# Interface changes in a minibinder designed against YbeY

The target was the endoribonuclease YbeY from Actinomycetota: MSSSSSGAVAPGVPSVRSSDNRKDDRTEVDLDALSEFFAAALHREGISPQAEASLTLLDPSEIAQLKQQYLDGDGSATDVLSFPMDGAICPEESAGGSSTWMVGDLLLCPQVAATQAPEHAGNLEDELALLVIHGTLHLLGWDHAEKEERVQMWQRERELFEELQGTPERNPWSEEDYHRAAGNSQTDKAGGLGT

The starting design was a minibinder of 92 residues: SRDKDIEFFEKIPPELIDLFPMRRIYAVDLYLDNPEDEELRKLAVYINRAFAAKAKNPEAKKEFLALAEEAAKNEYEPKEYPRRLREAIDNR

A model of the two together, with the target as the first chain:
């Protein structure tokens, strides 16, 4: 008889339900460690231990399908999608009728992350940590559509990354990288050319 | 909100619904709080069946099907339904 602590988190942090749904992507990921990292990021953002969230790994084709179907995307794969629910707002204070605080769902494509890492955070481990932090802030209502929002979000991402992971191999918080890899407010809506 | 949750599940392909365990728990909680709401009941049935179709664990698959049938009949133990759902998700 084996006693498993799979999925367990330290006392005082939110619960993360994780799943590796990949069928084709063989990128190596320590999902338990990444889930603990996600829970820690939520905790540092003031999220109660009573809250729940999910972290799911999926293939490029699945994340592209979700992006296309739900976000009117062009069918290209992306590295992370965030689907907020209650986010940072405790349901009891919002009188939502539900007693369960469900932050939301974070979906991550390790294969896309690995492809982007050399030109972003520098290596896969740092890239995955960054994407989890980025996704955490989006689940909690942060945005980077406007430059002022982006500067504030990047400042918080850097703080969290240094507290929980350390110094990234490569600095990912630059306008040059943003315009090359990550979308800006016009990429979310318009054709992606210029400002 | 109720309408946004229904719309979310209408947009997501059925074969990808098991990627969203938190939304499933939330949607079922809304149904349990509003058992006379036919659209929420149909959603709870739909979601449980979608999870059953993808379950790898045969015992979890049976439980999702049972939860779906109980919601369809509107006949279940309200205090036990959320616990059974979470256990089935954890074991799927």
């Amino acid at each position: 008889m084996s006693s498993s602590s799979s999925g367990a988190v330290a006392p005082g942090v939110p619960s993360v339900r994780s799943s590796d749904n990949r069928k084709d992507d063989r990128t190596e990921v320590d999902l338990d460690a990444l889930s603990e990292f996600f829970a820690a990021a939520l905790h540092r953002e003031g999220i109660s231990p009573q809250a729940e969230a999910s972290l799911t790994l999926l293939d490029p084709s699945e994340i592209a399908q979700l992006k296309q179907q739900y976000l009117d995307g062009d069918g290209s794969a992306t590295d992370v999608l965030s689907f907020p629910m209650d986010g940072a707002i405790c349901p009891e204070e919002s009188a939502g009728g539900s007693s369960t605080w469900m932050v939301g769902d974070l979906l991550l494509c390790p294969q896309v992350a690995a492809t982007q890492a050399p030109e972003h955070a520098g290596n896969l481990e740092d890239e995955l940590a960054l994407l989890v932090i980025h996704g955490t802030l989006h689940l909690l209502g942060w945005d980077h559509a406007e430059k002022e929002e982006r500067v504030q979000m990047w400042q918080r991402e850097r703080e969290l990354f240094e507290e929980l992971q350390g110094t990234p191999e490569r600095n990912p918080w630059s306008e040059e990288d943003y315009h090359r890899a990550a979308g800006n407010s016009q990429t979310d809506k318009a054709g992606g050319l210029g400002t | 909100s109720r309408d946004k949750d229904i719309e979310f599940f209408e947009k997501i392909p059925p074969e990808l619904i098991d990627l969203f365990p938190m939304r499933r728990i939330y949607a079922v909680d809304l149904y349990l709080d509003n058992p006379e709401d036919e659209e929420l009941r149909k959603l709870a049935v739909y979601i449980n069946r979608a999870f059953a179709a993808k379950a790898k664990n045969p015992e979890a698959k049976k439980e999702f099907l049972a939860l779906a049938e109980e919601a369809a009949k509107n006949e279940y133990e309200p205090k036990e339904y959320p616990r059974r759902l979470r256990e089935a998700i954890d074991n799927r």

The site comprised a target helix bearing Leu66 and Tyr70, strands bearing Arg17, Phe83, Asp105 and Leu107, and neighbouring loops. The binder approached it mainly through its first three helices and their connecting loops. All structures and effects were computed, and none was measured experimentally. Each variant carried binder changes made to the incumbent, the best design up to that point, and was compared with it.

## 1. p.Arg23Thr and p.Asp29Glu

These changes left predicted binding unchanged, and the starting design was kept. Binder Arg23 had formed a salt bridge with target Asp105 and hydrogen bonds to the backbone of Phe83 and Pro84. Threonine gave these up but hydrogen-bonded to Asp105, while binder Glu29 reached target Met102, so gains may have offset losses.

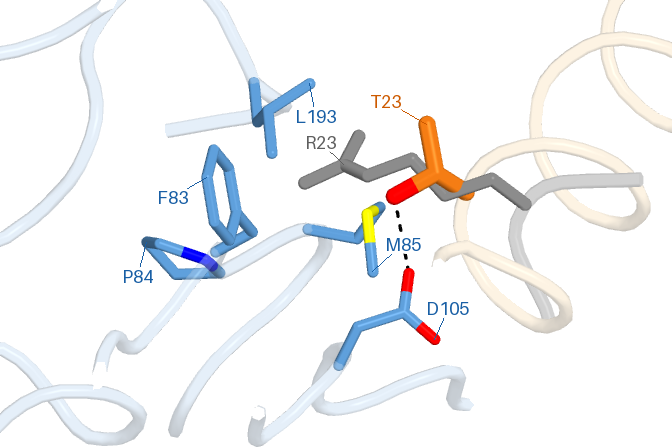
The p.Arg23Thr change near target Phe83, Pro84 and Asp105, with the old side chain gray, the new one orange and target residues blue. Each close-up shows one of several predicted models, with close polar atoms joined by dashes; a bond that most other predictions lack is treated as absent in the text.

## 2. p.Leu19Ala, p.Met22Ser and p.Arg23His

Predicted binding improved, and this variant became the incumbent. Binder Met22 had lain across target residues including Ala53 and Ser54; serine instead hydrogen-bonded to Asp105 and the backbone of Ser54 and Gly104. Binder His23 also bonded to Asp105, and Ala19 exchanged leucine's packing for a backbone hydrogen bond to target Thr56. Smaller side chains plausibly let the binder settle against the strands, although no change was tested alone.

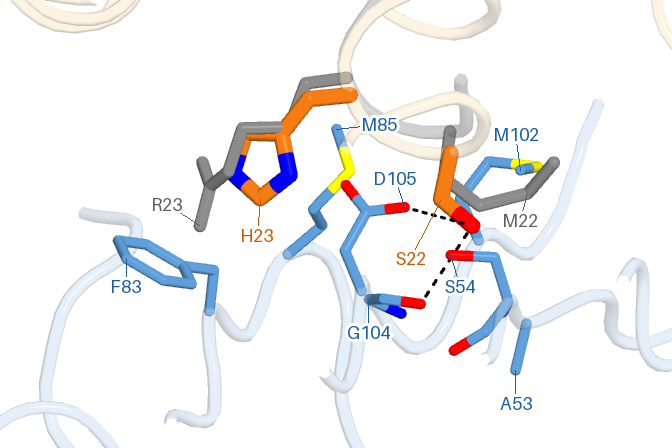
The p.Met22Ser and p.Arg23His changes beside target Ser54, Gly104 and Asp105.

## 3. p.Leu16Gln and p.Asp18Lys

The predicted effect was strongly negative, and the pair was discarded. Binder Leu16 had rested against target Glu62 and Leu66. Glutamine kept the Leu66 contact and hydrogen-bonded to target Gln69 and Tyr70, but binder residues 8, 11 and 12 lost interactions with Tyr70. Binder Lys18 bonded to target Asn21 through the backbone. Either disturbance around Tyr70 or the charge reversal could have been responsible.

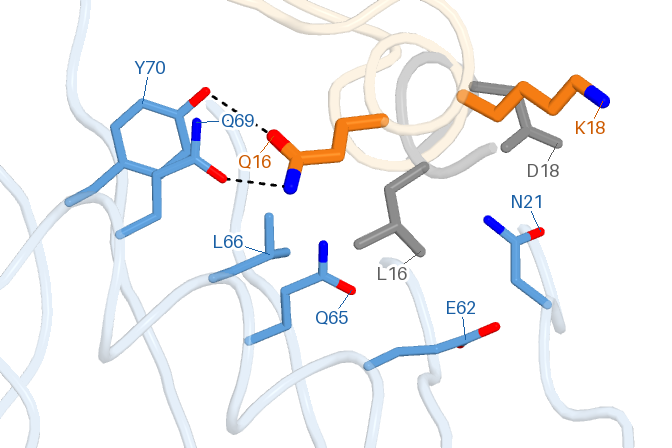
The p.Leu16Gln and p.Asp18Lys changes with target Asn21, Leu66 and Tyr70.

## 4. p.Lys4Glu, p.Phe8Tyr and p.His23Phe

Predicted binding was unchanged, so the incumbent stood. Binder Tyr8 preserved the aromatic packing against target Tyr70 and Phe83, and residue 4 remained peripheral. Binder Phe23 lost histidine's side-chain bond to target Asp105 but kept the backbone bond, suggesting that the former was dispensable.

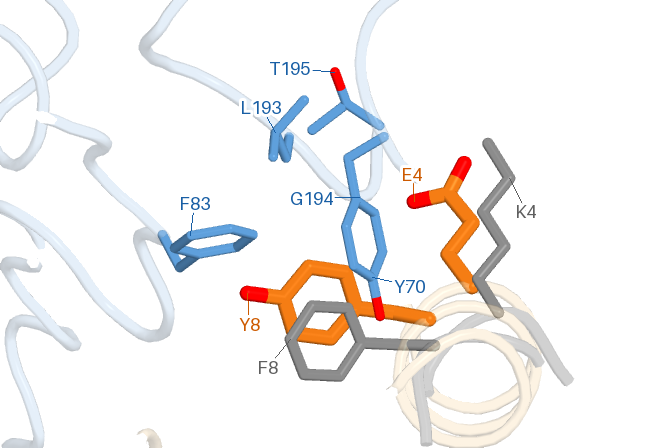
The p.Phe8Tyr and p.Lys4Glu changes with target Tyr70, Phe83 and Gly194.

## 5. p.Asp5Ile and p.Lys54Glu

This pair improved predicted binding and was carried forward. Binder Lys54 had sat near target Lys23, and glutamate removed that like-charge pairing without yet making a stable contact. Binder Ile5 only grazed target Met85 and Leu193. Relief of repulsion and a better hydrophobic match were both plausible contributors.

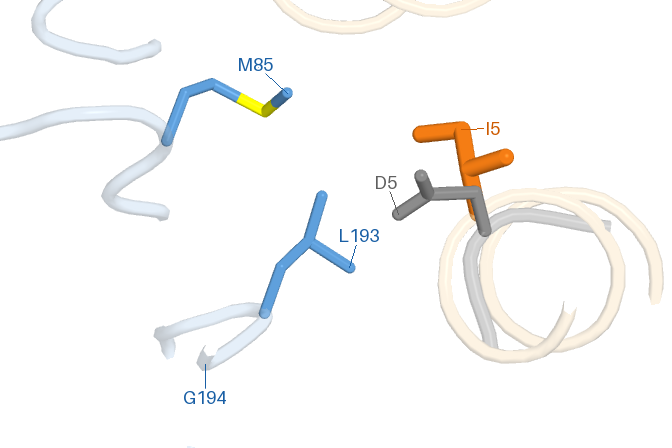
The p.Asp5Ile change near target Met85, Leu193 and Gly194.

## 6. p.Glu15Lys, p.Ala66Arg and p.Arg86Lys

The predicted effect was neutral, and nothing was retained. Binder Lys86 lost arginine's salt bridge to target Glu52 and hydrogen bond to Thr100, while staying near the positive Arg17. Binder residues 15 and 66 made little or no contact in either form.

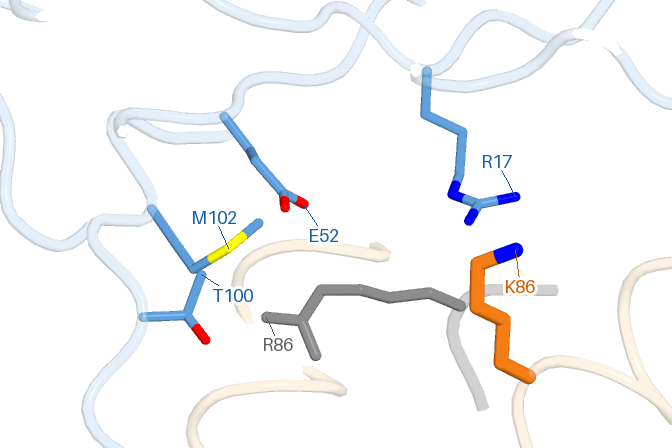
The p.Arg86Lys change among target Arg17, Glu52 and Thr100.

## 7. p.Leu16Phe, p.Phe20Ser and p.Lys56Glu

Predicted binding was greatly reduced, and the variant was dropped. Binder Phe20 had nestled among target Leu66, Phe83, Asp105 and Leu107, a largely hydrophobic patch that serine would cover poorly. The variant could not be placed reliably on the target, however, so its contacts were unknown and this explanation remained tentative.

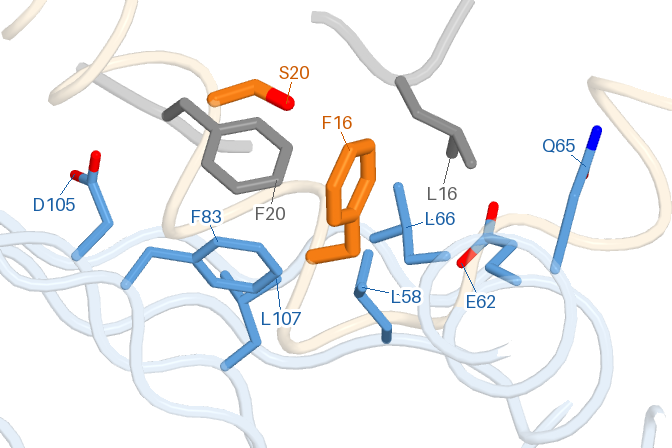
The p.Phe20Ser and p.Leu16Phe changes, overlaid on the incumbent's pose, with target Leu66, Phe83 and Leu107.

## 8. p.Phe8Ile, p.Glu15Trp and p.Asp29Gln

Together these reduced predicted binding and were not kept. Binder Ile8 lost the ring's packing against target Tyr70, Phe83 and Leu193, and binder Gln29 lost aspartate's hydrogen bond to target Thr100. The tryptophan hardly engaged the target. Loss of the ring seemed the likelier cause, since the Thr100 bond had also disappeared in the neutral variant 6.

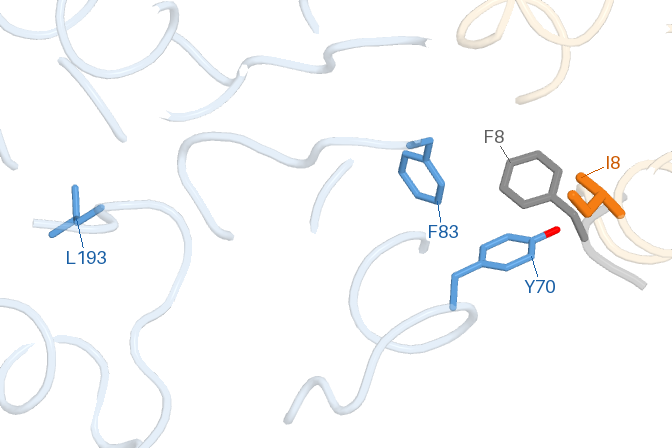
The p.Phe8Ile change beside target Tyr70, Phe83 and Leu193.

## 9. p.Phe8Met, p.Glu15Gln and p.Asp90Trp

The predicted effect was negative, leaving the incumbent in place. Binder Met8 still touched target Tyr70 and Leu193 but no longer Phe83, and residue 15 stayed marginal. Binder Trp90 replaced a salt bridge to target Arg17 with packing against Val16 and Arg17. Either the missing ring at position 8 or the missing charge pair may have mattered.

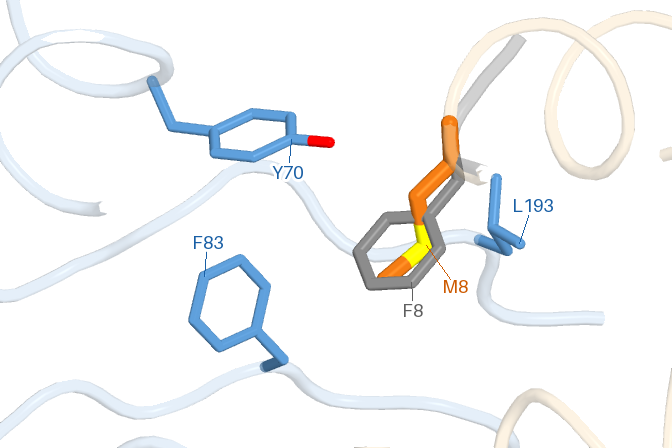
The p.Phe8Met change beside target Tyr70, Phe83 and Leu193.

## 10. p.His23Trp and p.Arg86Gln

With this pair, predicted binding was unchanged, and neither was adopted. Binder Trp23 retained contact with target Met85 and the backbone bond to Asp105, as every residue tried there had done. Binder Gln86 gave up the salt bridge to target Glu52 but also removed a positive charge near Arg17, effects that may have cancelled.

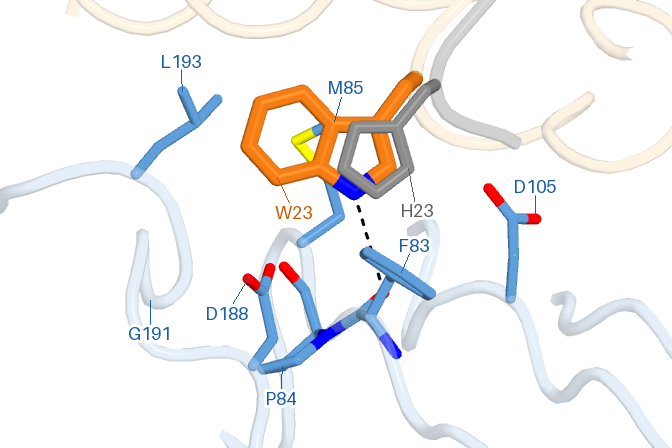
The p.His23Trp change with target Phe83, Pro84, Met85 and Asp105.

## 11. p.Arg24Ala, p.Lys56Glu and p.Arg86Lys

The predicted effect was positive, and all three entered the incumbent. Binder Lys86 kept the salt bridge to target Glu52 this time but lost the bond to Thr100, while binder Ala24 and Glu56 made no persistent contact. The contacts did not explain the gain; a less positive binder surface was one possibility.

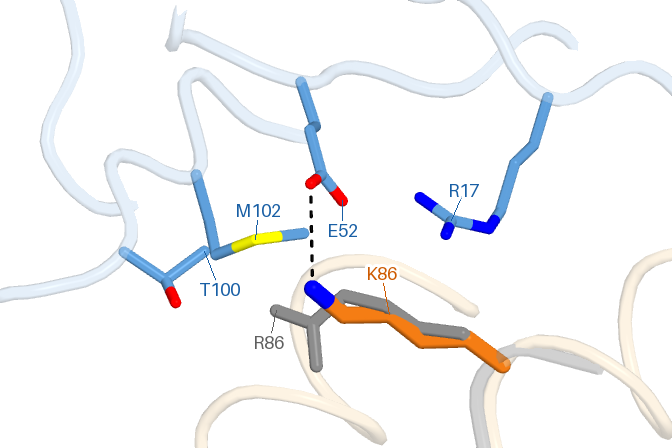
The p.Arg86Lys change with target Arg17, Glu52, Thr100 and Met102.

## 12. p.Leu16Tyr, p.Phe20Asn and p.Asp29Thr

This combination sharply reduced predicted binding and was rejected. Binder Asn20 merely brushed target Phe83 and Asp105, abandoning Leu66 and Leu107. Binder Tyr16 still lay against the target helix and added a hydrogen bond to Gln65, while residue 29 remained peripheral. As in variant 7, loss of Phe20 was the probable cause, although both variants also placed an aromatic residue at position 16.

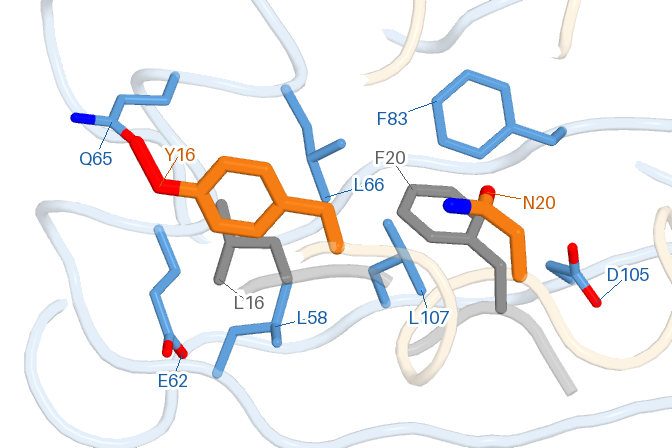
The p.Leu16Tyr and p.Phe20Asn changes with target Gln65, Leu66, Phe83 and Leu107.

## 13. p.Ser22Asn, p.His23Met and p.Asp90Tyr

Predicted binding was reduced, and the incumbent was retained. Binder residues 22 and 23 both lost their side-chain hydrogen bonds to target Asp105, although Asn22 gained one to target Arg17. Binder Tyr90 lost the salt bridge to Arg17 and made no lasting contact. That loss, shared with variant 9, or the added bulk at position 22 could have accounted for the decline.

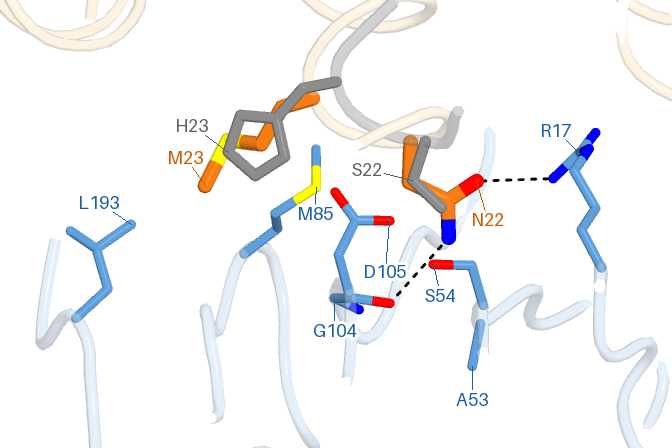
The p.Ser22Asn and p.His23Met changes near target Arg17, Met85 and Asp105.

## 14. p.Ser22Ala and p.Phe64Leu

These changes were neutral for predicted binding and were not carried forward. Binder Ala22 lacked serine's hydroxyl bonds but still fitted against target Met102 and Gly104 and kept the backbone bond to Asp105. Binder residue 64 had no stable target contact. Small size therefore appeared more important than the hydroxyl at position 22.

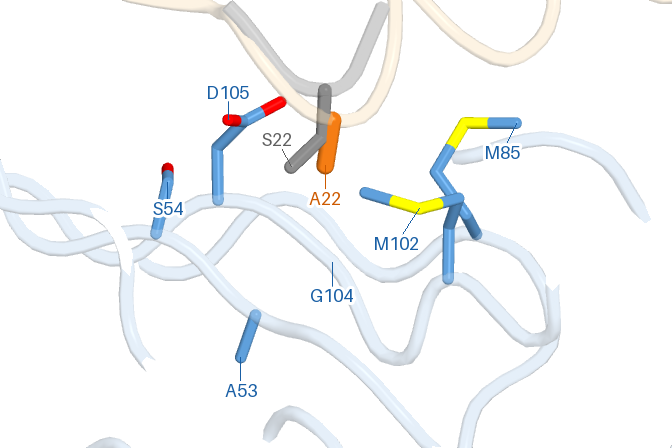
The p.Ser22Ala change against target Met102, Gly104 and Asp105.

## 15. p.Glu7Asp, p.Leu16Lys and p.Asp29Asn

Predicted binding remained unchanged, as did the incumbent. Binder Lys16 lay against target Glu62 and Leu66 as leucine had, presumably through its aliphatic stem. Binder Asn29 gained a hydrogen bond to the backbone of target Ser98, while binder residue 7 stayed out of contact.

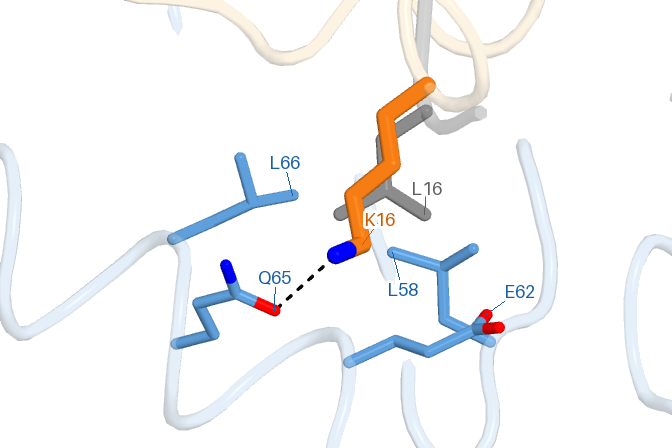
The p.Leu16Lys change beside target Glu62, Gln65 and Leu66.

## The resulting design and the preferences of the site

Variant 11 was the best overall, with a confidently modelled interface and predicted binding greatly improved over the start. It combined the changes of variants 2, 5 and 11.

Its sequence was: SRDKIIEFFEKIPPELIDAFPSHAIYAVDLYLDNPEDEELRKLAVYINRAFAAEAENPEAKKEFLALAEEAAKNEYEPKEYPRRLKEAIDNR

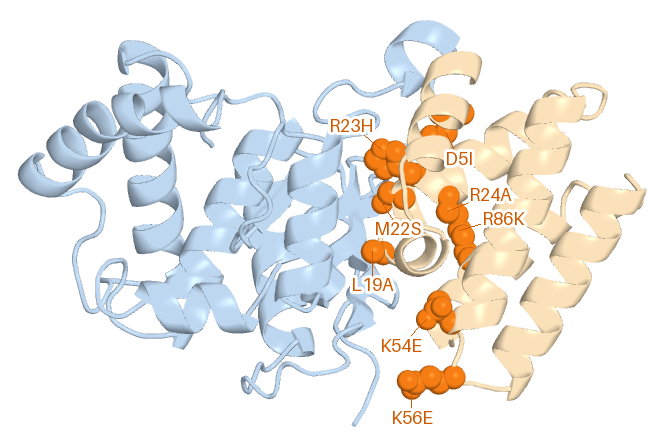
The final complex, with the target pale blue, the binder pale orange and side chains differing from the start as orange spheres.

Because changes always came in groups, preferences at single positions were inferred. The predictions favored phenylalanine at binder position 20, against target Leu66, Phe83 and Leu107, and phenylalanine or tyrosine at position 8, spanning target Tyr70 and Phe83. Beside the target strands they favored small binder residues: alanine at 19 and serine or alanine at 22. Position 23 accepted varied side chains, all preserving contact with target Met85 and the backbone bond to Asp105, while position 16 accommodated leucine or lysine.

At the rim, the predictions favored binder Asp90 opposite target Arg17, together with Glu54 and Ile5, which in the final model formed a salt bridge with target Lys23 and touched target Met85, respectively. They argued against small polar residues at binder position 20, non-aromatic residues at 8, larger residues at 22, aromatic residues at 90, and the combination of Gln16 with Lys18.